A binder at this site on ribonuclease HII from Chlamydia trachomatis serovar L2b faced a mixed chemical problem. Aliphatic and aromatic side chains on helices and a strand lay among glutamates, lysine and arginines, so covering nonpolar surface also meant accommodating charges of both signs. Nothing was measured in the laboratory: all structures were predicted, and each effect was judged from the computed interface.

The target sequence was: MKSTVEQAMLFEEKSIFENQAIEQGYSQVAGVDEAGRGPLAGPVVAGACILPRGKVFLGIDDSKKLTPKQRRYLYELLLEDPEVDCGVGVISVERIDEINILEATKEAMVQAIASLRSTPDFLLVDGLFLPHKIPSLKIIKGDARSVSIAAASIIAKEYRDELMRKLHVEYPEYGFDKHKGYGTAAHLQALKHFGPCVYHRKSFSPVKESIQEGVCQ

The starting binder, a 125-residue nanobody, was: AVQLQASGGGFVQPGGSLRLSCAASGFPIIFFSMGWFRQAPGKEREFVSAIDALLGITYYADSVKGRFTISRDNSKNTVYLQMNSLRAEDTATYYCAAKRGLDSDLYRPESYTYWGQGTQVTVSS

In silico complex, binder last:
Amino acid sequence: MKSTVEQAMLFEEKSIFENQAIEQGYSQVAGVDEAGRGPLAGPVVAGACILPRGKVFLGIDDSKKLTPKQRRYLYELLLEDPEVDCGVGVISVERIDEINILEATKEAMVQAIASLRSTPDFLLVDGLFLPHKIPSLKIIKGDARSVSIAAASIIAKEYRDELMRKLHVEYPEYGFDKHKGYGTAAHLQALKHFGPCVYHRKSFSPVKESIQEGVCQ
Amino acid sequence: AVQLQASGGGFVQPGGSLRLSCAASGFPIIFFSMGWFRQAPGKEREFVSAIDALLGITYYADSVKGRFTISRDNSKNTVYLQMNSLRAEDTATYYCAAKRGLDSDLYRPESYTYWGQGTQVTVSS
């Protein structure tokens, strides 16, 4: 476990891109990240976050390095802080099938940015180029390198995880509460046995093949 | 500060229509389940309708099903209640409310954290 001093140092080390944007004259820097590009089921979700300047958020890190409990705690902390501006975008399975997962992810990111209370003047985007009127920087592995992207990743991941738990209540046979729609062995076995439900991405390989084999009913 | 501002109430004849609005500030409603409740003088606050945060699933009290429609516009950070075929029994102060998360108990006022001040709806000839 890292000490409070170590966590504060880590936060400052991961603020380099934010500080560079501020040095270039920007004042409202948003981090943007998505969750759910790879799953066979459920929507893709993007998060956006503007963190206040001069405030340290202890424990903010790559969402994949956080325990579920830590990630949930930070999610609530970010949403409850009136100085933090959070946004989310959700793009349905139907839309993913219509325009593909890459374009759906970009649409989710645009939606997340639009849902912020303030209009950002600079964007830090995890792992892809986002065509947008607001100037942006693509950061490879940005959730590990930018506190704003890390915050956005927490928002996207927790929001999507809650969505998948709700889908599990409606369709418990697939195990969405555990695998969150990813193509685990258990999910693929359920898909073979029960066929796809309305929340499966019908353009994705294992799902598409199950439809073509006539697995339904 | 989190604030909910309900508006759109008024006087209407039986069979008429009104649309209530609930504008939120201080938080984006996309993270919250939103509900409408109503209270007539001398009565307890009762559930009218809700829309959940995640999938946008709508819920209605039996007394308003088929007549009322809840909706939301995330871009305006606003929830609406379209009220059609109004009856005298619908006369009440209408309150909007917000709660976080997946909590499936959308019917009980005690589950909601934030409340608006209310808007009066009066249905009389």

Numbering ran sequentially along each chain and followed no antibody scheme. Each mutant was made from, and compared with, the best design up to that point, called the baseline.

## Mutant 1: position 31

With methionine in place of Phe31, binding was likely to be far poorer. In the binder's CDR1 loop, the phenyl ring had lain against target Leu79, Cys86, Gly87, Val88, Ile155 and Tyr159. The mutant could not be placed reliably, but a flexible chain plausibly filled this nonpolar pocket less well than a flat ring.

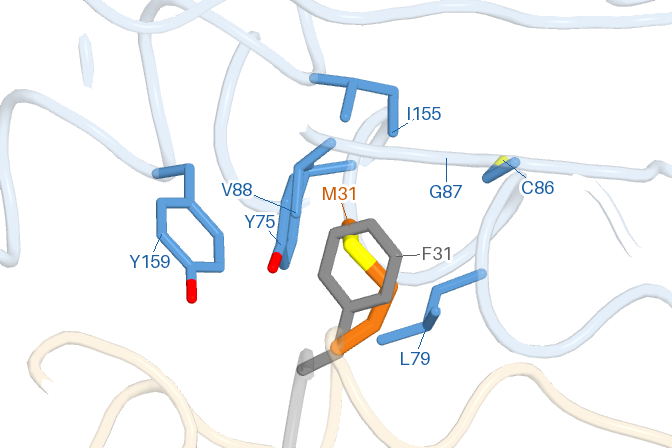
Methionine (orange) in place of Phe31 (gray), with target residues in blue, including Leu79, Val88, Ile155 and Tyr159. Here and below, any dashes link polar atoms that lie close in one sampled model; the text counts only contacts that most of the models share.

## Mutant 2: position 30

Arginine in place of Ile30 probably left the binder holding the target less tightly. This CDR1 isoleucine had touched target Val88 and formed a backbone hydrogen bond to target Tyr159. No dependable arrangement emerged for the mutant, so a penalty for placing charge beside the valine remained an inference.

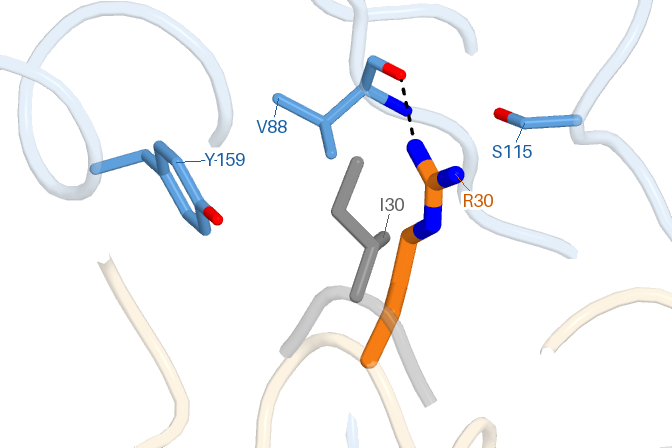
Arginine in place of Ile30, with target Val88, Ser115 and Tyr159.

## Mutant 3: positions 32, 53 and 100

Alanine in place of Phe32, with prolines in place of Ala53 and Arg100, seemed to hurt predicted binding. Binder Phe32 had lacked a consistent contact, the Ala53 backbone had hydrogen-bonded to target Tyr159, and Arg100 had formed salt bridges with target Glu76 and Glu80. The mutant's placement was uncertain, and no single substitution could be blamed.

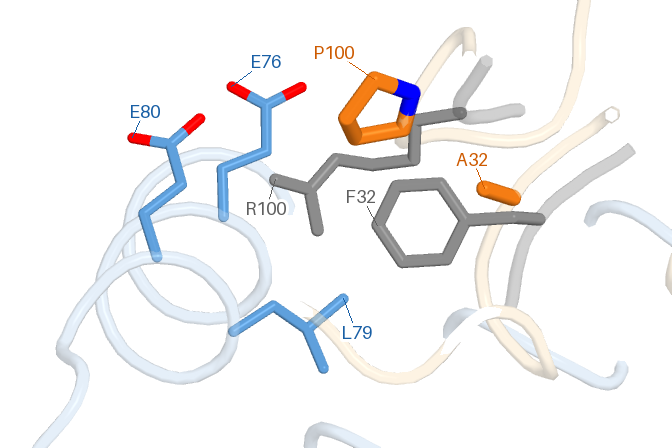
Proline in place of Arg100 and alanine in place of Phe32, with target Glu76, Leu79 and Glu80.

## Mutant 4: position 109

The mutant with arginine in place of Pro109 was predicted to perform on par with the baseline and was not retained. Neither residue at this CDR3 position engaged the target consistently. Elsewhere, binder Arg100 lost its salt bridge to target Glu76, while the binder's Gly26 backbone gained a hydrogen bond to target Arg117.

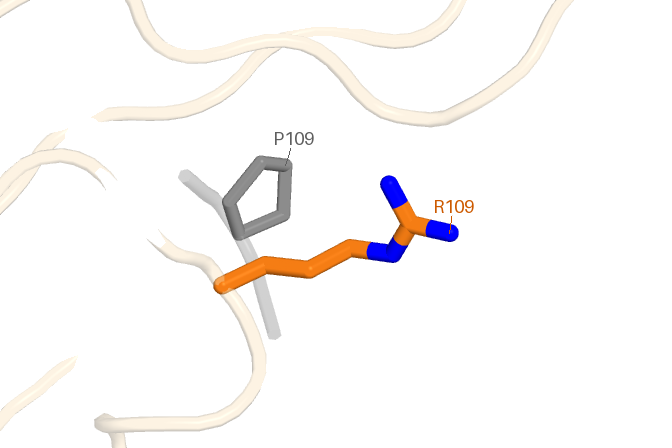
Arginine in place of Pro109, with no target residue near enough to draw.

## Mutant 5: positions 100, 102 and 107

The mutant with isoleucine in place of Arg100, glycine in place of Leu102 and arginine in place of Tyr107 became the baseline, with far better predicted binding. In CDR3, Ile100 exchanged the arginine's salt bridges for packing along target Tyr75, Glu76, Leu79 and Glu80. Gly102 only grazed target Glu162, where leucine had rested, and position 107 still had no regular partner. Binder Asp103 gained a salt bridge to target Arg165. Nonpolar coverage of the helix and reduced loop bulk may both have helped, but the substitutions were not separated.

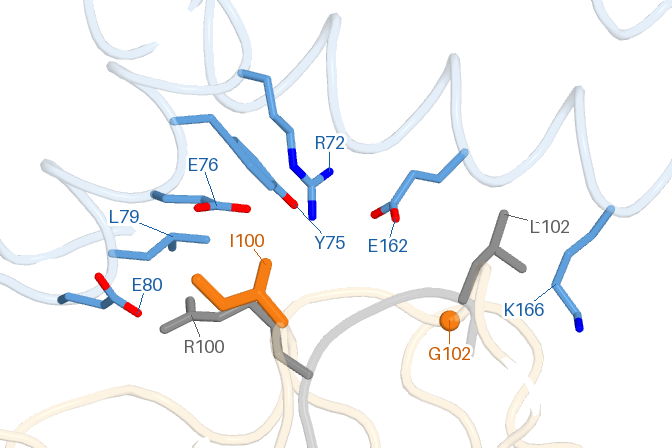
Isoleucine in place of Arg100 and glycine in place of Leu102, with target Tyr75, Glu76, Leu79, Glu80 and Glu162.

## Mutant 6: positions 52, 54 and 114

With tyrosine in place of Asp52, glutamate in place of Leu54 and lysine in place of Tyr114, binding was likely to be comparable, and the baseline stood. The salt bridge to target Lys166 passed within CDR2 from position 52 to Glu54, which kept the leucine's packing partners but lay near the like charge of target Glu162. Lys114 paired ionically with target Glu80, replacing the tyrosine's hydrogen bond and packing. Gains and losses may have cancelled.

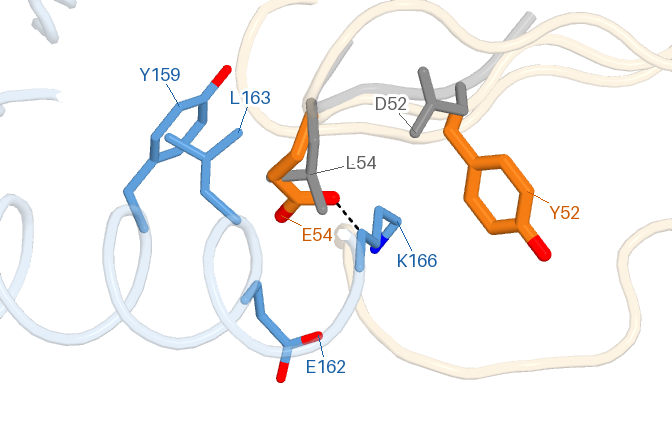
Glutamate in place of Leu54 and tyrosine in place of Asp52, with target Tyr159, Glu162, Leu163 and Lys166.

## Mutant 7: position 102

Phenylalanine in place of Gly102 probably loosened binding. Unlike glycine, it lay firmly against target Glu162 and Lys166. However, binder Ala53, Leu54 and Leu55 lost contacts with target Tyr159, Lys166 and Leu163, respectively, suggesting that the ring was accommodated at CDR2's expense.

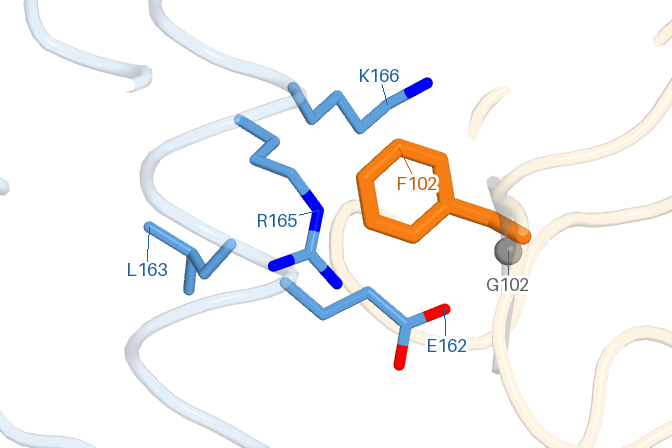
Phenylalanine in place of Gly102, with target Glu162, Leu163, Arg165 and Lys166.

## Mutant 8: position 103

Serine in place of Asp103 seemed not to matter for predicted binding and was set aside. The aspartate had paired with target Arg165 while lying against the similarly charged target Glu162, whereas serine only brushed target Lys166. Removing an attraction and a repulsion together may have left the balance unchanged.

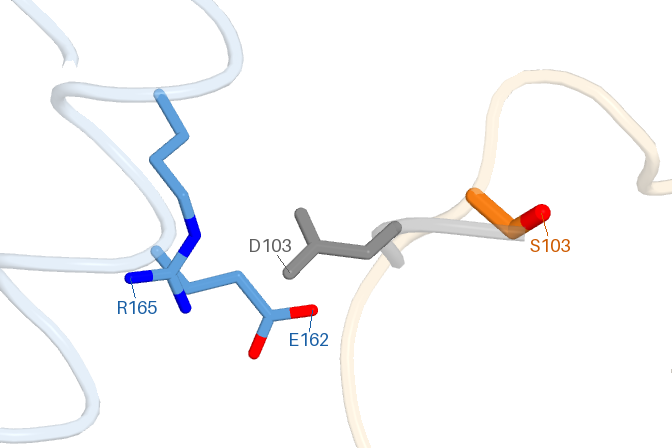
Serine in place of Asp103, with target Glu162 and Arg165.

## Mutant 9: position 105

The mutant with glycine in place of Asp105 was computed to perform worse than the baseline. Neither residue kept contact with the target, so direct interactions did not explain the result. Binder Ile100 lost its packing against target Leu79, possibly because CDR3 had become more flexible.

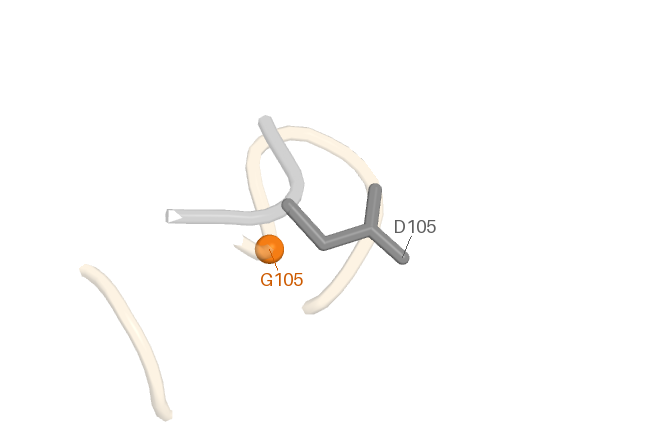
Glycine in place of Asp105, with no target residue near enough to draw.

## Mutant 10: position 33

The mutant with aspartate in place of Ser33 was kept as the baseline, with slightly better predicted binding. This CDR1 position had no persistent target contact before or after. The binder's Gly101 backbone gained a hydrogen bond to target Arg72, but other polar contacts disappeared, leaving the small gain without a clear cause.

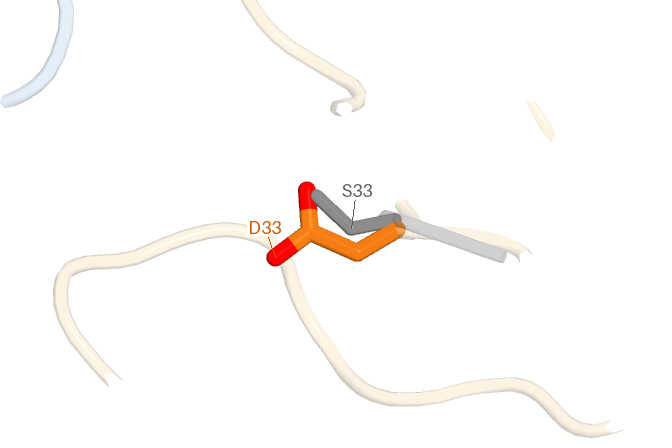
Aspartate in place of Ser33, with no target residue near enough to draw.

## Mutant 11: position 102

With glutamine in place of Gly102, binding was likely to be comparable, and glycine stayed. Glutamine rested on target Glu162 and hydrogen-bonded to target Arg72, while binder Gly101 lost its bond to that arginine. The flexible amide appeared to trade one interaction for another.

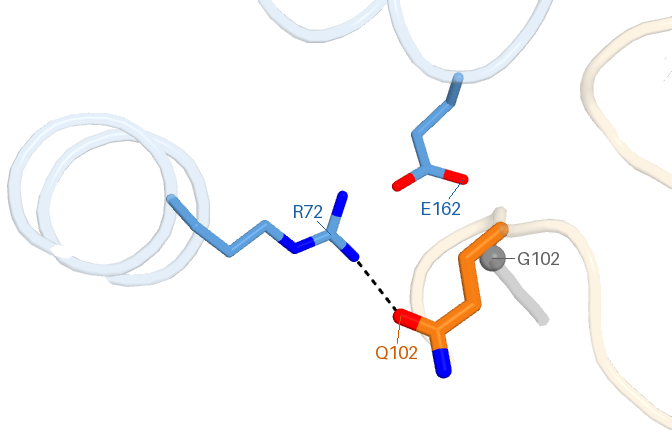
Glutamine in place of Gly102, with target Arg72 and Glu162.

## Mutant 12: position 26

Valine in place of Gly26 probably tightened binding and was carried forward. The CDR1 glycine had only skimmed the target loop residues Pro82 and Arg117. Valine packed against the proline and made a backbone hydrogen bond to the arginine, suggesting that a nonpolar side chain helped seat this end of CDR1.

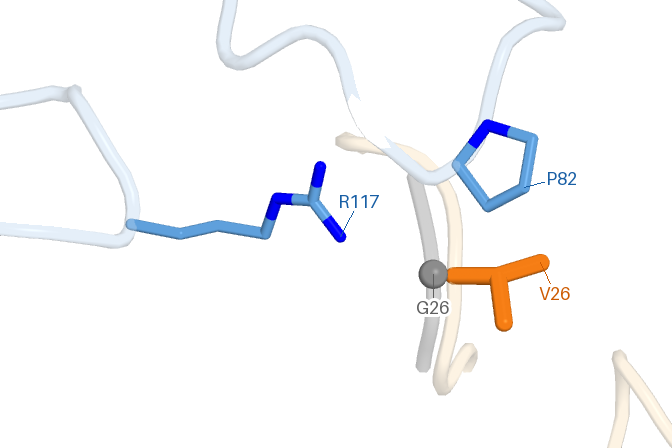
Valine in place of Gly26, with target Pro82 and Arg117.

## Mutant 13: position 28

Valine in place of Pro28 seemed to make no difference to modelled binding and was not adopted. Proline had scarcely reached target Cys86, whereas valine lay against target Arg117. Binder Val26 lost its hydrogen bond to that arginine, perhaps offsetting the new packing.

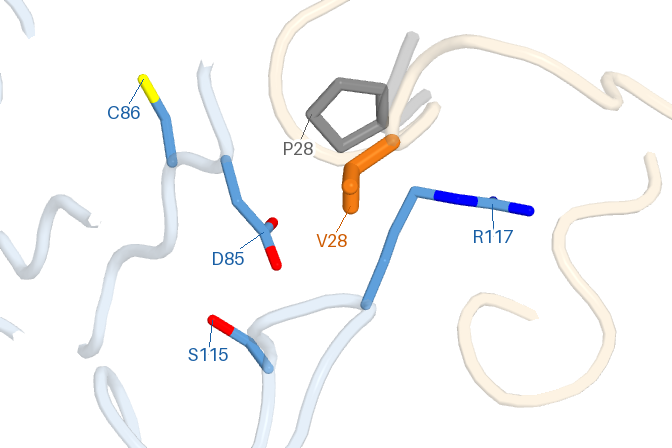
Valine in place of Pro28, with target Cys86, Ser115 and Arg117.

## Mutant 14: position 102

The mutant with tryptophan in place of Gly102 was predicted to fall short of the baseline. The glycine backbone had by then been hydrogen-bonded to target Lys166, while the indole spread over target Arg72, Tyr75, Glu158 and Glu162. Binder Ile100 lost contact with target Leu79, and binder Gly101 with target Arg72. As with phenylalanine, a bulky ring apparently displaced useful neighbours.

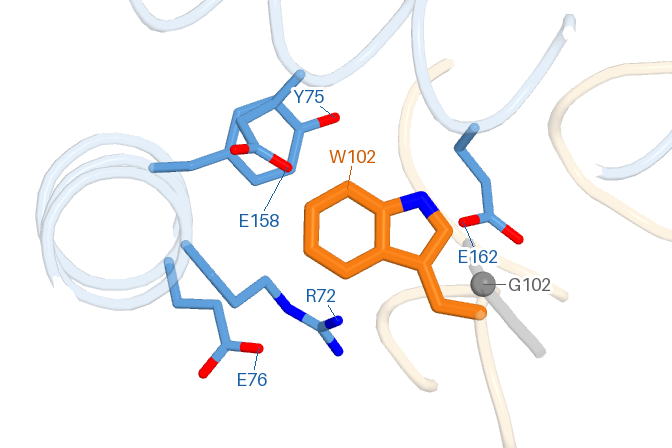
Tryptophan in place of Gly102, with target Arg72, Tyr75, Glu158 and Glu162.

## Mutant 15: position 31

The mutant with leucine in place of Phe31 was dropped, with far worse predicted binding. Leucine still touched target Leu79, Cys86, Val88 and Tyr159 but no longer reached Gly87 or Ile155. Together with the methionine result, this implied that the pocket needed the ring's size and shape as well as its hydrophobicity.

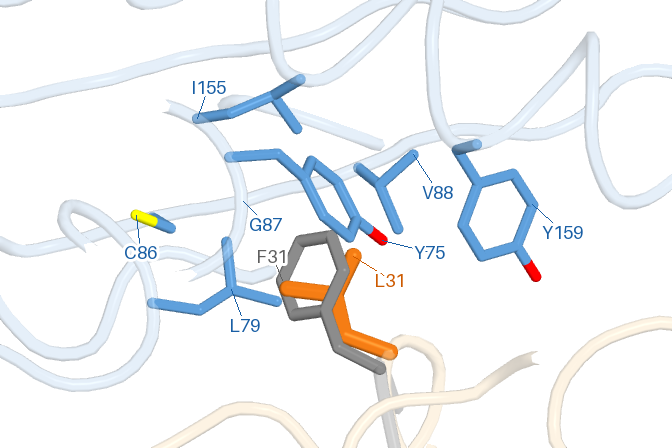
Leucine in place of Phe31, with target Leu79, Gly87, Val88, Ile155 and Tyr159.

## Mutant 16: position 52

With tryptophan in place of Asp52, binding was likely to be far poorer. The salt bridge to target Lys166 gave way to simple packing, and binder Leu55 lost contact with that lysine. Tyrosine had been tolerated here in a combination where Glu54 supplied the bridge, so the missing carboxylate was a plausible cause, although the larger ring may have contributed.

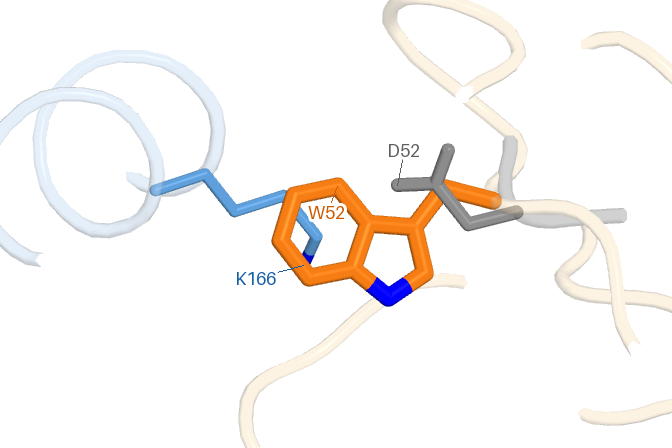
Tryptophan in place of Asp52, with target Lys166.

## Mutant 17: position 28

Asparagine in place of Pro28 probably strengthened binding and entered the baseline. Where proline had made only glancing contact, asparagine hydrogen-bonded to the target backbone at Cys86 and Ser115 and leaned on target Arg117. Valine had reached the same arginine without benefit, which pointed to the amide's hydrogen bonds as the source of the gain.

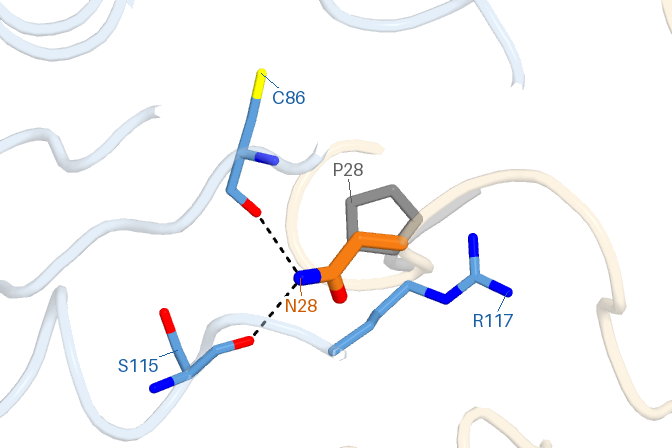
Asparagine in place of Pro28, with target Cys86, Ser115 and Arg117.

## Mutant 18: position 26

Leucine in place of Val26 seemed not to affect predicted binding, and valine stayed. Both residues packed against target Pro82 and bonded through their backbone to target Arg117, so the longer side chain apparently added nothing.

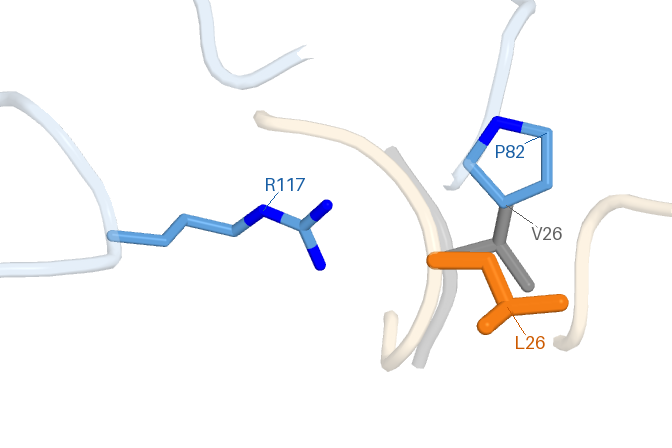
Leucine in place of Val26, with target Pro82 and Arg117.

## The final design and the target's preferences

The best design was mutant 17, which carried Val26, Asn28, Asp33, Ile100, Gly102 and Arg107 and was predicted to bind far better than the start, with a confidently modelled interface.

Its sequence was: AVQLQASGGGFVQPGGSLRLSCAASVFNIIFFDMGWFRQAPGKEREFVSAIDALLGITYYADSVKGRFTISRDNSKNTVYLQMNSLRAEDTATYYCAAKIGGDSDLRRPESYTYWGQGTQVTVSS

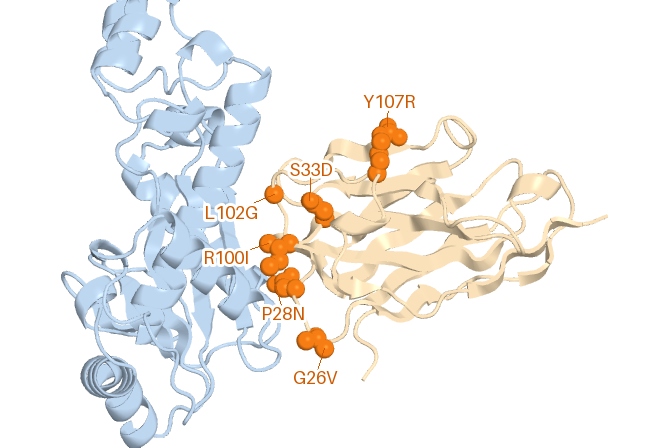
The whole final complex, with the target pale blue, the binder pale orange and side chains that differ from the start as orange spheres.

The predictions favoured a nonpolar core, with binder Phe31 filling the pocket between target Leu79, Val88, Ile155 and Tyr159, and binder Ile30 alongside. Nearby in CDR1, they preferred valine or leucine at 26 against target Pro82, and asparagine at 28 to bond with the target backbone. In CDR2, they favoured a carboxylate for target Lys166, supplied by Asp52, with Leu54 and Leu55 covering target Leu163. In CDR3, the preferred combination set Ile100 against the target helix bearing Leu79 and left glycine at 102, where glutamine was also tolerated. Binder Gly101 and Tyr114 added hydrogen bonds to target Arg72 and Glu80, respectively.

The predictions argued against methionine or leucine at binder position 31, arginine at 30, aromatic bulk at 102, glycine at 105, and a large ring at 52 without another acid to pair with target Lys166.